# Interface mutations in a minibinder against a Gp84-like domain protein

## Starting design

The starting design was an 83-residue helical minibinder, modelled against a Gp84-like domain-containing protein from Eagleeyevirus. All structures were predicted, and every binding outcome was inferred from them without measurement.

Target sequence: MFTLTVVDTNKADKRAEVKGSRVEVLLDHIEAVAARNDCTIVHVVDREYGEVFKNGKVVGRWIITDDKAPTIVNRAMVEAVYLRPGDVIVRNDFVRTVTNVNYHPVQGEVSISCEYETVNGKSGETLRFSTHEKIKKLDLAS

Starting binder sequence: MEELRRRVRRALAGSEVMRGIAQLAMLDYMEGASREEAARSARRMLKRNYPDIPVVQEFLREVEKDPDGDRILMELLAYFRRR

The two are predicted to dock like this:
């Protein structure tokens, strides 16, 4: 099962979702809708995502996702104390997987052990945050 | 460039960090970032997250030189987004 998502470039919260059994069905659908609205469809990556053009301007974007594939379903600001092992966090463009969370109530701090990949395999680091400091977390669906 | 992409795919196979970068870039793009903005952000994240992986750094240099480099990068991200 696949999902076609189409968004308006000027209104990011205005979106449409259509489900289909095959990518070809969804591509045929968006082509038909685009033709009805005097738009054309451009593939940025063939059969996966791209843009909707009207009068030489981008007016929308489209993406086709496989409902069985892991995907980011959300990103949220989460207080450091609520992070759990396995969470994926982003800070200053560093992406890290949380391996341990240690709360230090006297100092009002949380130590977040995390791991990342290097040429020699996985390596670790520990990040310190104020207990209620908000951290960007990626919600990955399985 | 084709060989270099294959080497990057091999080097980062199964990486949840790389999948996270790819999915974040796609989410930003669908929320209104331009292709150029999404590609620039992804290059910055790859540089910061894989500074010691030579094939990744070589790939980023070649993408920066290529007039079609943003599309090539976005294709690599699409590959990693879906596993």
């Amino acid at each position: 099962m696949f999902t076609l998502t189409v968004v308006d470039t000027n209104k990011a919260d205005k979106r449409a979702e259509v489900k289909g059994s095959r990518v070809e069905v969804l591509l045929d659908h968006i082509e038909a809708v685009a033709a009805r609205n005097d738009c054309t469809i451009v593939h940025v990556v063939d059969r996966e995502y791209g843009e909707v053009f009207k009068n030489g301007k981008v007016v929308g974007r489209w993406i086709i996702t496989d409902d069985k594939a892991p995907t980011i379903v959300n990103r949220a600001m989460v207080e450091a104390v609520y992070l759990r092992p396995g969470d994926v966090i982003v800070r200053n463009d560093f992406v890290r997987t949380v391996t341990n969370v240690n709360y230090h109530p006297v100092q009002g701090e949380v130590s977040i052990s995390c791991e990342y990949e290097t040429v020699n395999g996985k390596s670790g680091e520990t990040l310190r945050f104020s207990t209620h400091e908000k951290i960007k977390k990626l919600d990955l669906a399985s | 460039m084709e060989e270099l992409r294959r080497r990057v795919r091999r080097a980062l196979a199964g990486s949840e960090v790389m999948r996270g970068i790819a999915q974040l870039a796609m989410l930003d793009y669908m929320e209104g970032a331009s292709r150029e903005e999404a590609a620039r952000s992804a290059r910055r994240m790859l540089k910061r997250n894989y500074p010691d992986i030579p094939v990744v750094q070589e790939f980023l240099r070649e993408v920066e030189k290529d007039p079609d480099g943003d599309r090539i990068l976005m294709e690599l991200l699409a590959y990693f987004r879906r596993r």

Binder helix 2 lay across the target's strands, setting nonpolar side chains against target V95, L138, Y49 and I63, while binder D28 and E31 formed salt bridges with target R75. Helix 3 met the target segment from N92 to R96, and helix 5 lay against target V45, E48 and Y49. Each variant was made from, and compared with, the best design so far, called the reference.

## N49M

N49M was predicted to diminish binding. Binder N49, in helix 3, had hydrogen-bonded to target R96 and the backbone of D93 and V95 while resting against F94. The variant had no reliable docked arrangement, plausibly because methionine cannot replace the amide's hydrogen bonds. The starting design remained the reference.

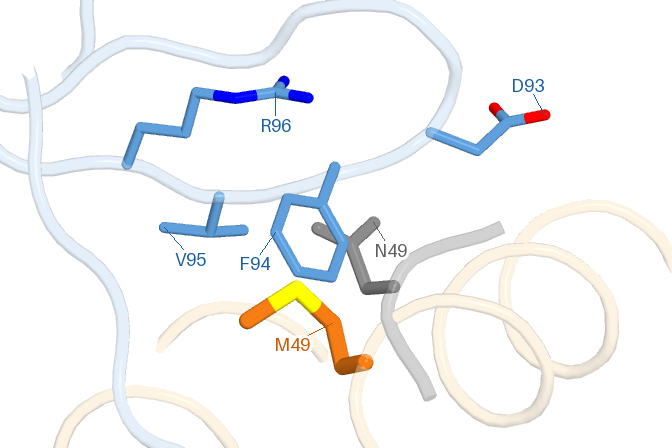
N49M is shown with the old side chain in gray, the new one in orange, and target D93, F94, V95 and R96 in blue. The close-ups each come from a single predicted structure, whose polar contacts are dashed; some don't hold up in repeat predictions, and the text doesn't count them.

## R35L and N49I

Together, R35L and N49I were predicted to diminish binding. Binder R35, in helix 3, had only grazed target V44 and R61, whereas isoleucine again removed the hydrogen-bonding amide at 49. The variant could not be placed confidently and was dropped. The resemblance to N49M suggested a need for that amide, although R35L may have contributed.

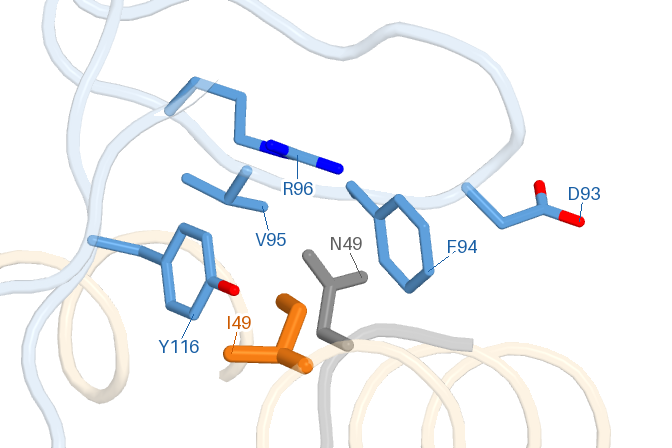
N49I is shown with target D93, F94, V95, R96 and Y116.

## S34E

S34E left predicted binding essentially unchanged. Serine and glutamate at this binder loop position both just brushed target R61, so the added negative charge gained no salt bridge. The mutation was not kept.

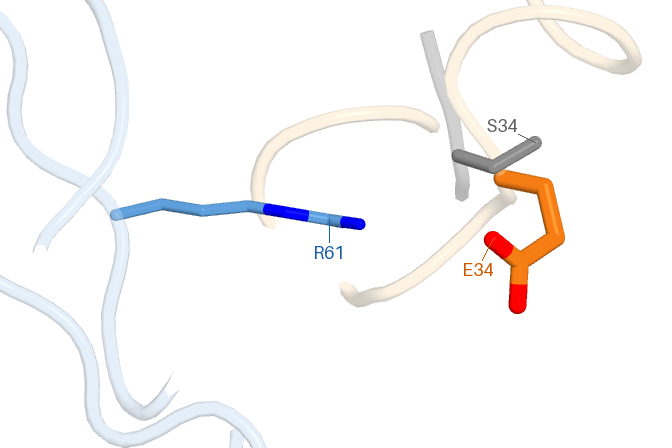
S34E is shown with target R61.

## I53L

With I53L, predicted binding stayed about the same. Leucine preserved this binder loop's contact with target V119, suggesting that either branching pattern supplied enough nonpolar surface. The reference kept isoleucine.

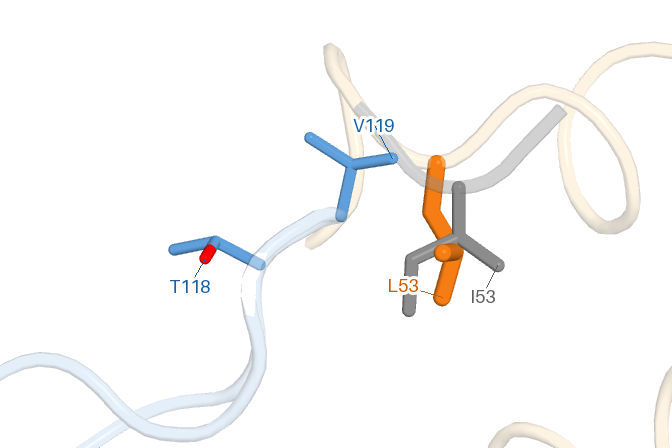
I53L is shown with target T118 and V119.

## E75R and R82E

The charge reversals E75R and R82E had little net effect on predicted binding. Binder position 75, in helix 5, lay against target V45 with either charge. Near the binder's C-terminus, E82 gave up arginine's salt bridge with target E48 and touched A69 instead. That bridge appeared dispensable, unless the mutations offset each other. Neither was kept.

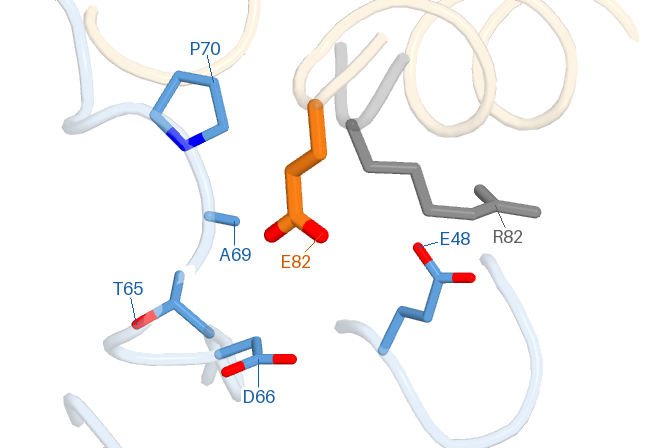
R82E is shown with target E48, T65, D66, A69 and P70.

## R7E and E16Q

R7E with E16Q was predicted to boost binding. Binder position 7, in helix 1, had no persistent target contact before or after. In helix 2, Q16 skimmed target T97 and E117 as glutamate had, and also V88 and L140. Removing a negative charge near E117 may have helped, but the mutations were not separated. Elsewhere, binder L27 and D52 gained contacts with target V73 and T118, respectively. This variant became the reference.

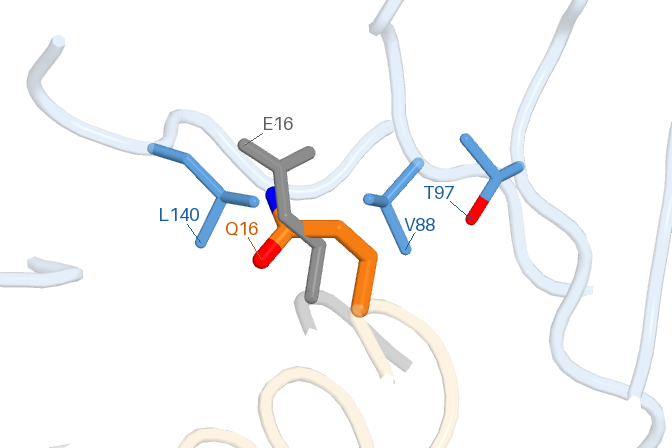
E16Q is shown with target V88, T97 and L140.

## R71W

R71W made no clear difference to predicted binding. Tryptophan in binder helix 5 settled against target V44, which arginine had scarcely reached. However, binder Y50 lost a hydrogen bond to target E117 and binder D52 left target T118, possibly cancelling the gain. The reference was unchanged.

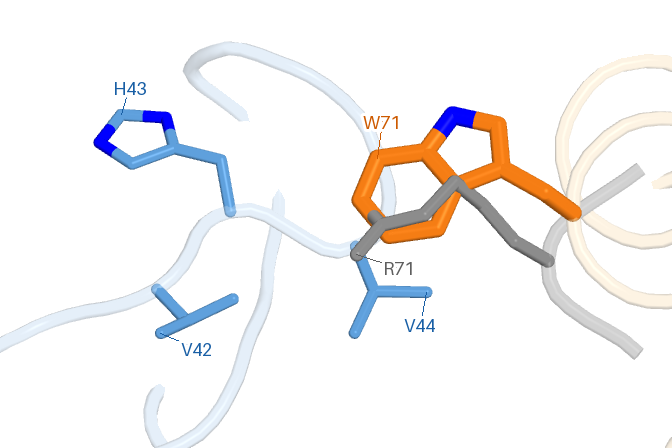
R71W is shown with target V42, H43 and V44.

## R48M and A78I

Combining R48M and A78I was predicted to diminish binding sharply. Binder R48, in helix 3, had formed a salt bridge with target D93, hydrogen-bonded to the N92 backbone and leaned on F94. Methionine lacks the charged group for those polar interactions, and isoleucine may have crowded target V45, where binder A78 of helix 5 sat. No dependable complex emerged to distinguish these explanations, and both mutations were discarded.

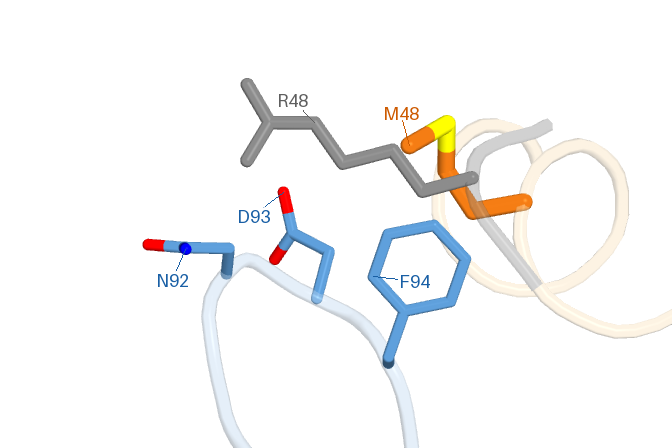
R48M is shown with target N92, D93 and F94.

## D28A and Y50P

A large drop in predicted binding followed D28A and Y50P. Alanine removed the helix 2 carboxylate that had paired with target R75. Proline removed a binder loop tyrosine that had touched and hydrogen-bonded to target E117, and may also have distorted the backbone. Either could explain why the binder's position became uncertain. Neither was retained.

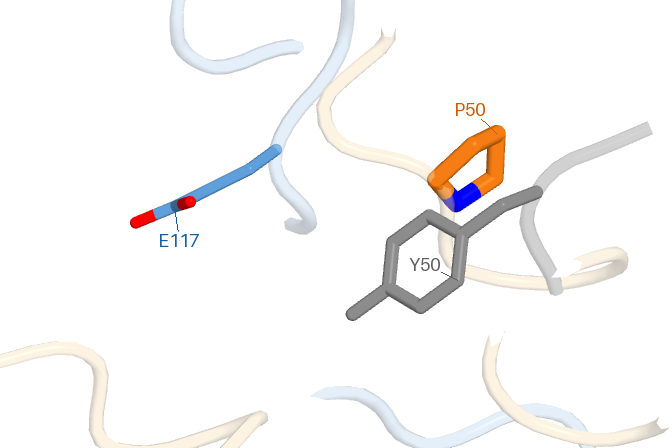
Y50P is shown with target E117.

## Q23R and M30N

Q23R and M30N, both in binder helix 2, were predicted to diminish binding greatly. In this reference, binder Q23 lightly touched target T71, I72 and L140, and binder M30 rested on target I63. A bulky charge at 23 and a short polar amide at 30 probably suited these largely nonpolar surroundings poorly, though their effects were not separated. The variant lacked a credible binding mode and was set aside.

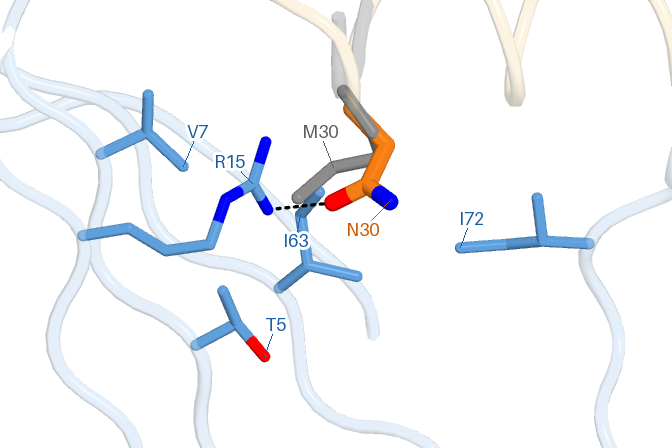
M30N is shown with target T5, V7, R15, I63 and I72.

## R10E and G20I

The pair R10E and G20I was predicted to boost binding. Binder position 10, in helix 1, stayed clear of the target. In helix 2, G20 had hardly touched target L138, whereas I20 packed against V95. Binder Q23 also regained hydrogen bonds to the backbone of target P70 and I72, although binder R48 lost its salt bridge with target D93. Filling the space beside a nonpolar patch and replacing a flexible helical glycine were plausible benefits, but G20I was never tested alone. Both mutations entered the reference.

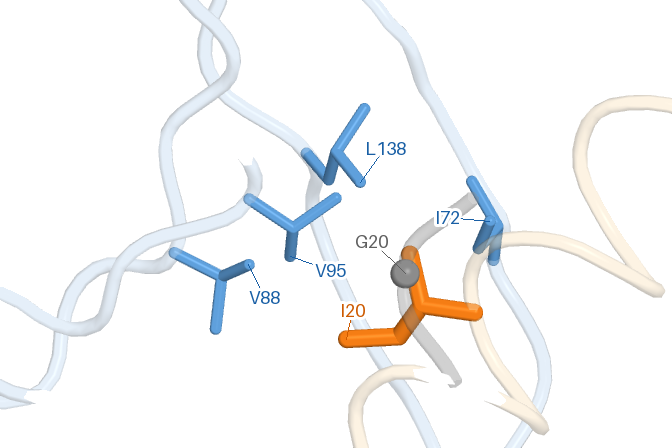
G20I is shown with target I72, V88, V95 and L138.

## F59Y

F59Y was predicted to boost binding. Neither ring at this position in binder helix 4 made lasting contact with the target, so direct contacts did not explain the result. Binder R35 gained contact with target V44 and binder R81 bonded to the target E48 backbone, perhaps through a small shift in the helical bundle. F59Y was carried forward.

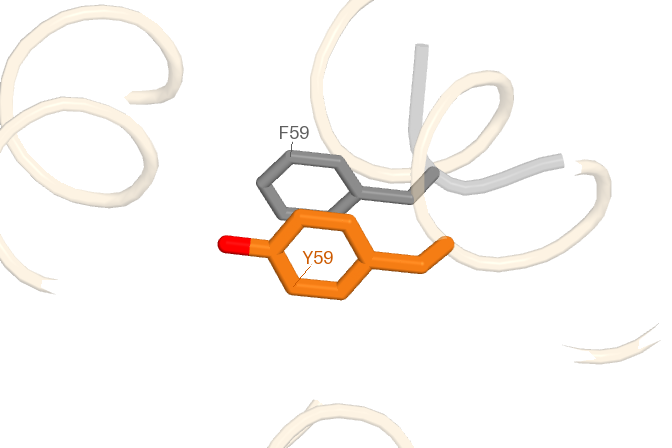
F59Y is shown with no target residue close enough to be drawn.

## D28F and Y29L

Predicted binding fell steeply with D28F and Y29L in binder helix 2. F28 only grazed target R75, forfeiting the salt bridge. L29 still touched target Y49 but lost tyrosine's hydrogen bond to E51 and its contacts with R61. Neighboring binder M26 and M30 also lost contact with target Y49 and V7, respectively. As with D28A, the missing carboxylate was a candidate cause, but it was not isolated. The reference stood.

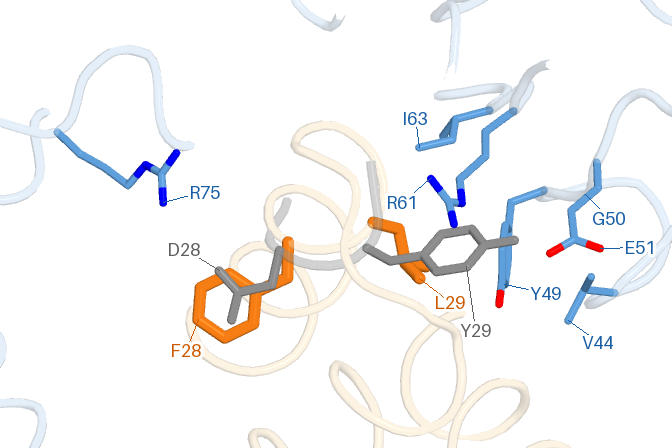
Y29L and D28F are shown with target V44, Y49, G50, E51, R61, I63 and R75.

## M30L and R44G

M30L with R44G was predicted to diminish binding markedly. Binder L30 kept methionine's contacts with target V7, R61 and I63 but no longer reached W62. In helix 3, G44 lost arginine's packing and salt bridge with target D93, and glycine may have loosened the helix, since binder R48 also lost its bond to the target N92 backbone. Either mutation could have been responsible, and neither was adopted.

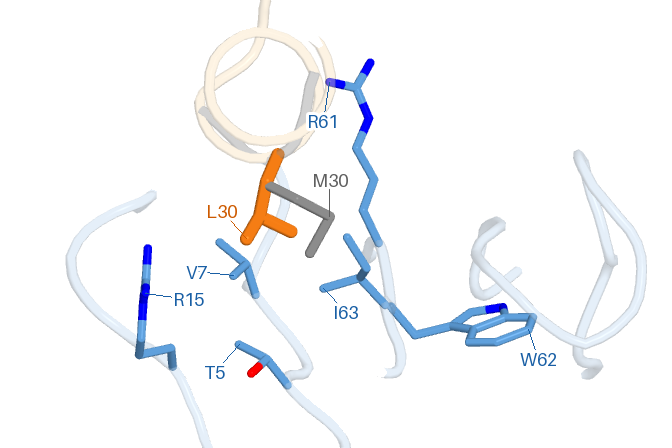
M30L is shown with target T5, V7, R15, R61, W62 and I63.

## A78R and R81K

In binder helix 5, A78R and R81K were predicted to diminish binding severely. R78 added a salt bridge to target E48, and K81 kept the existing one. Lysine, however, lost arginine's hydrogen bonds to the backbone of target E48 and I64 and its contact with I63. The forked arginine head group may have mattered beyond its charge, or bulk at 78 may have displaced the helix, as suspected for A78I. The variant was not kept.

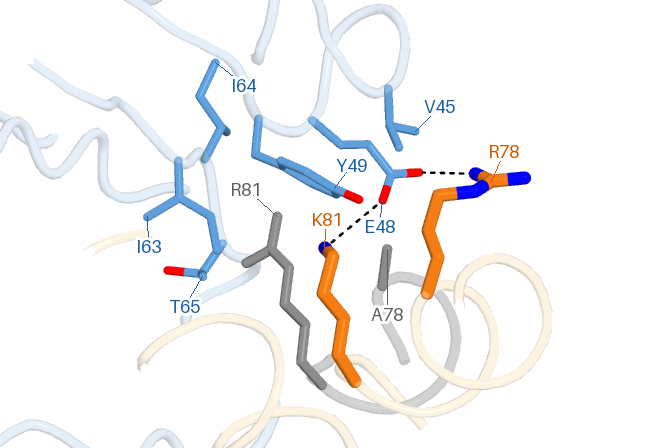
R81K and A78R are shown with target V45, E48, Y49, I63, I64 and T65.

## Q16K and R82Q

Q16K and R82Q together were predicted to boost binding. Binder K16 remained peripheral, brushing target V88 and T97. Binder Q82 gave up arginine's salt bridge to target E48 and its bond to the I64 backbone, instead lying against T65 and D66 and bonding to the D66 backbone. Binder R81 gained a hydrogen bond to target T65, and binder A78 met target Y49. Better seating of the C-terminus was a plausible explanation, though K16 may have contributed. This variant became the reference.

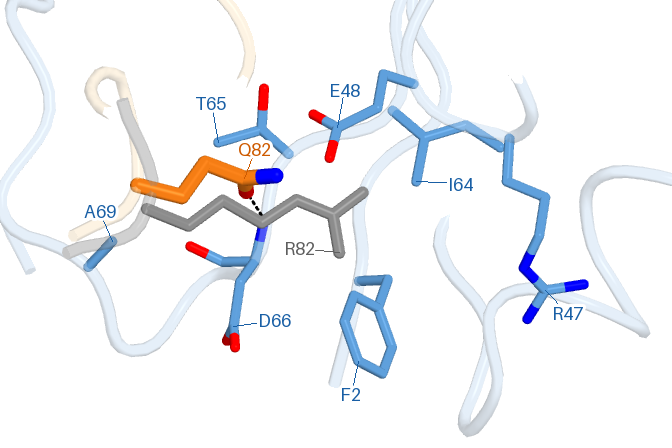
R82Q is shown with target F2, R47, E48, I64, T65, D66 and A69.

## Q23L and Y29E

Q23L and Y29E were predicted to diminish binding. Binder L23 still touched target T71 and I72 but could not hydrogen-bond to the P70 and I72 backbone. Binder E29 stayed against target Y49 and R61, exchanging the bond to E51 for one to Y49. Lost backbone bonds or a negative charge near E51 could have accounted for the decline. The reference was retained.

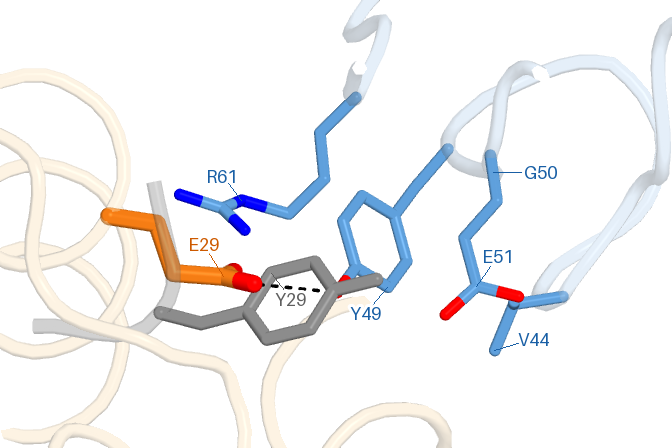
Y29E is shown with target V44, Y49, G50, E51 and R61.

## Final design and what the target favors

The best design carried R7E, R10E, E16K, G20I, F59Y and R82Q relative to the start. Its modelled interface was confident, and its predicted binding was far stronger than the starting design's.

Final binder sequence: MEELRREVREALAGSKVMRIIAQLAMLDYMEGASREEAARSARRMLKRNYPDIPVVQEYLREVEKDPDGDRILMELLAYFRQR

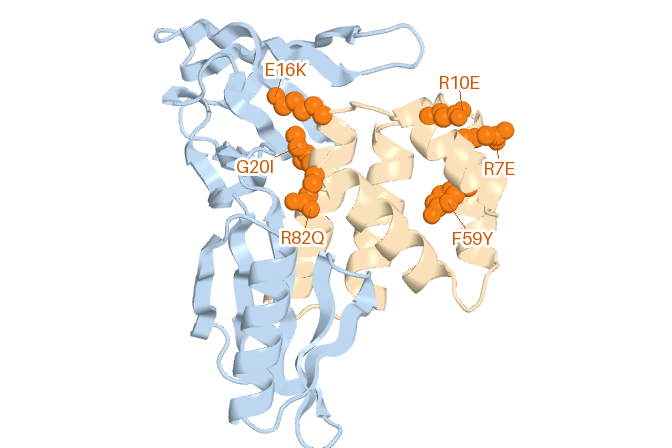
The final complex is shown with the target in pale blue, the binder in pale orange, and side chains differing from the start as orange spheres.

The predictions favored a nonpolar face on binder helix 2: V17 and I20 against target V95, L24 and L27 against target I72, and M26 and M30 against target I63. They also favored hydrogen bonds to the target backbone from binder amides Q23, N49 and Q82 and arginines R48 and R81. Binder D28 and E31 supplied negative charge for target R75, binder R44 and R81 supplied positive charge for target D93 and E48, and binder Y29 combined ring packing with a bond to target E51. Binder positions 34, 53, 71 and 75 tolerated the substitutions tried.

Because most mutations came in pairs, individual preferences remained tentative. The predictions argued most directly against a nonpolar side chain at binder position 49. They also disfavored variants that enlarged A78, removed the acid at 28, replaced Q23, Y29 or M30, put proline at 50, or gave up arginine at 44, 48 or 81.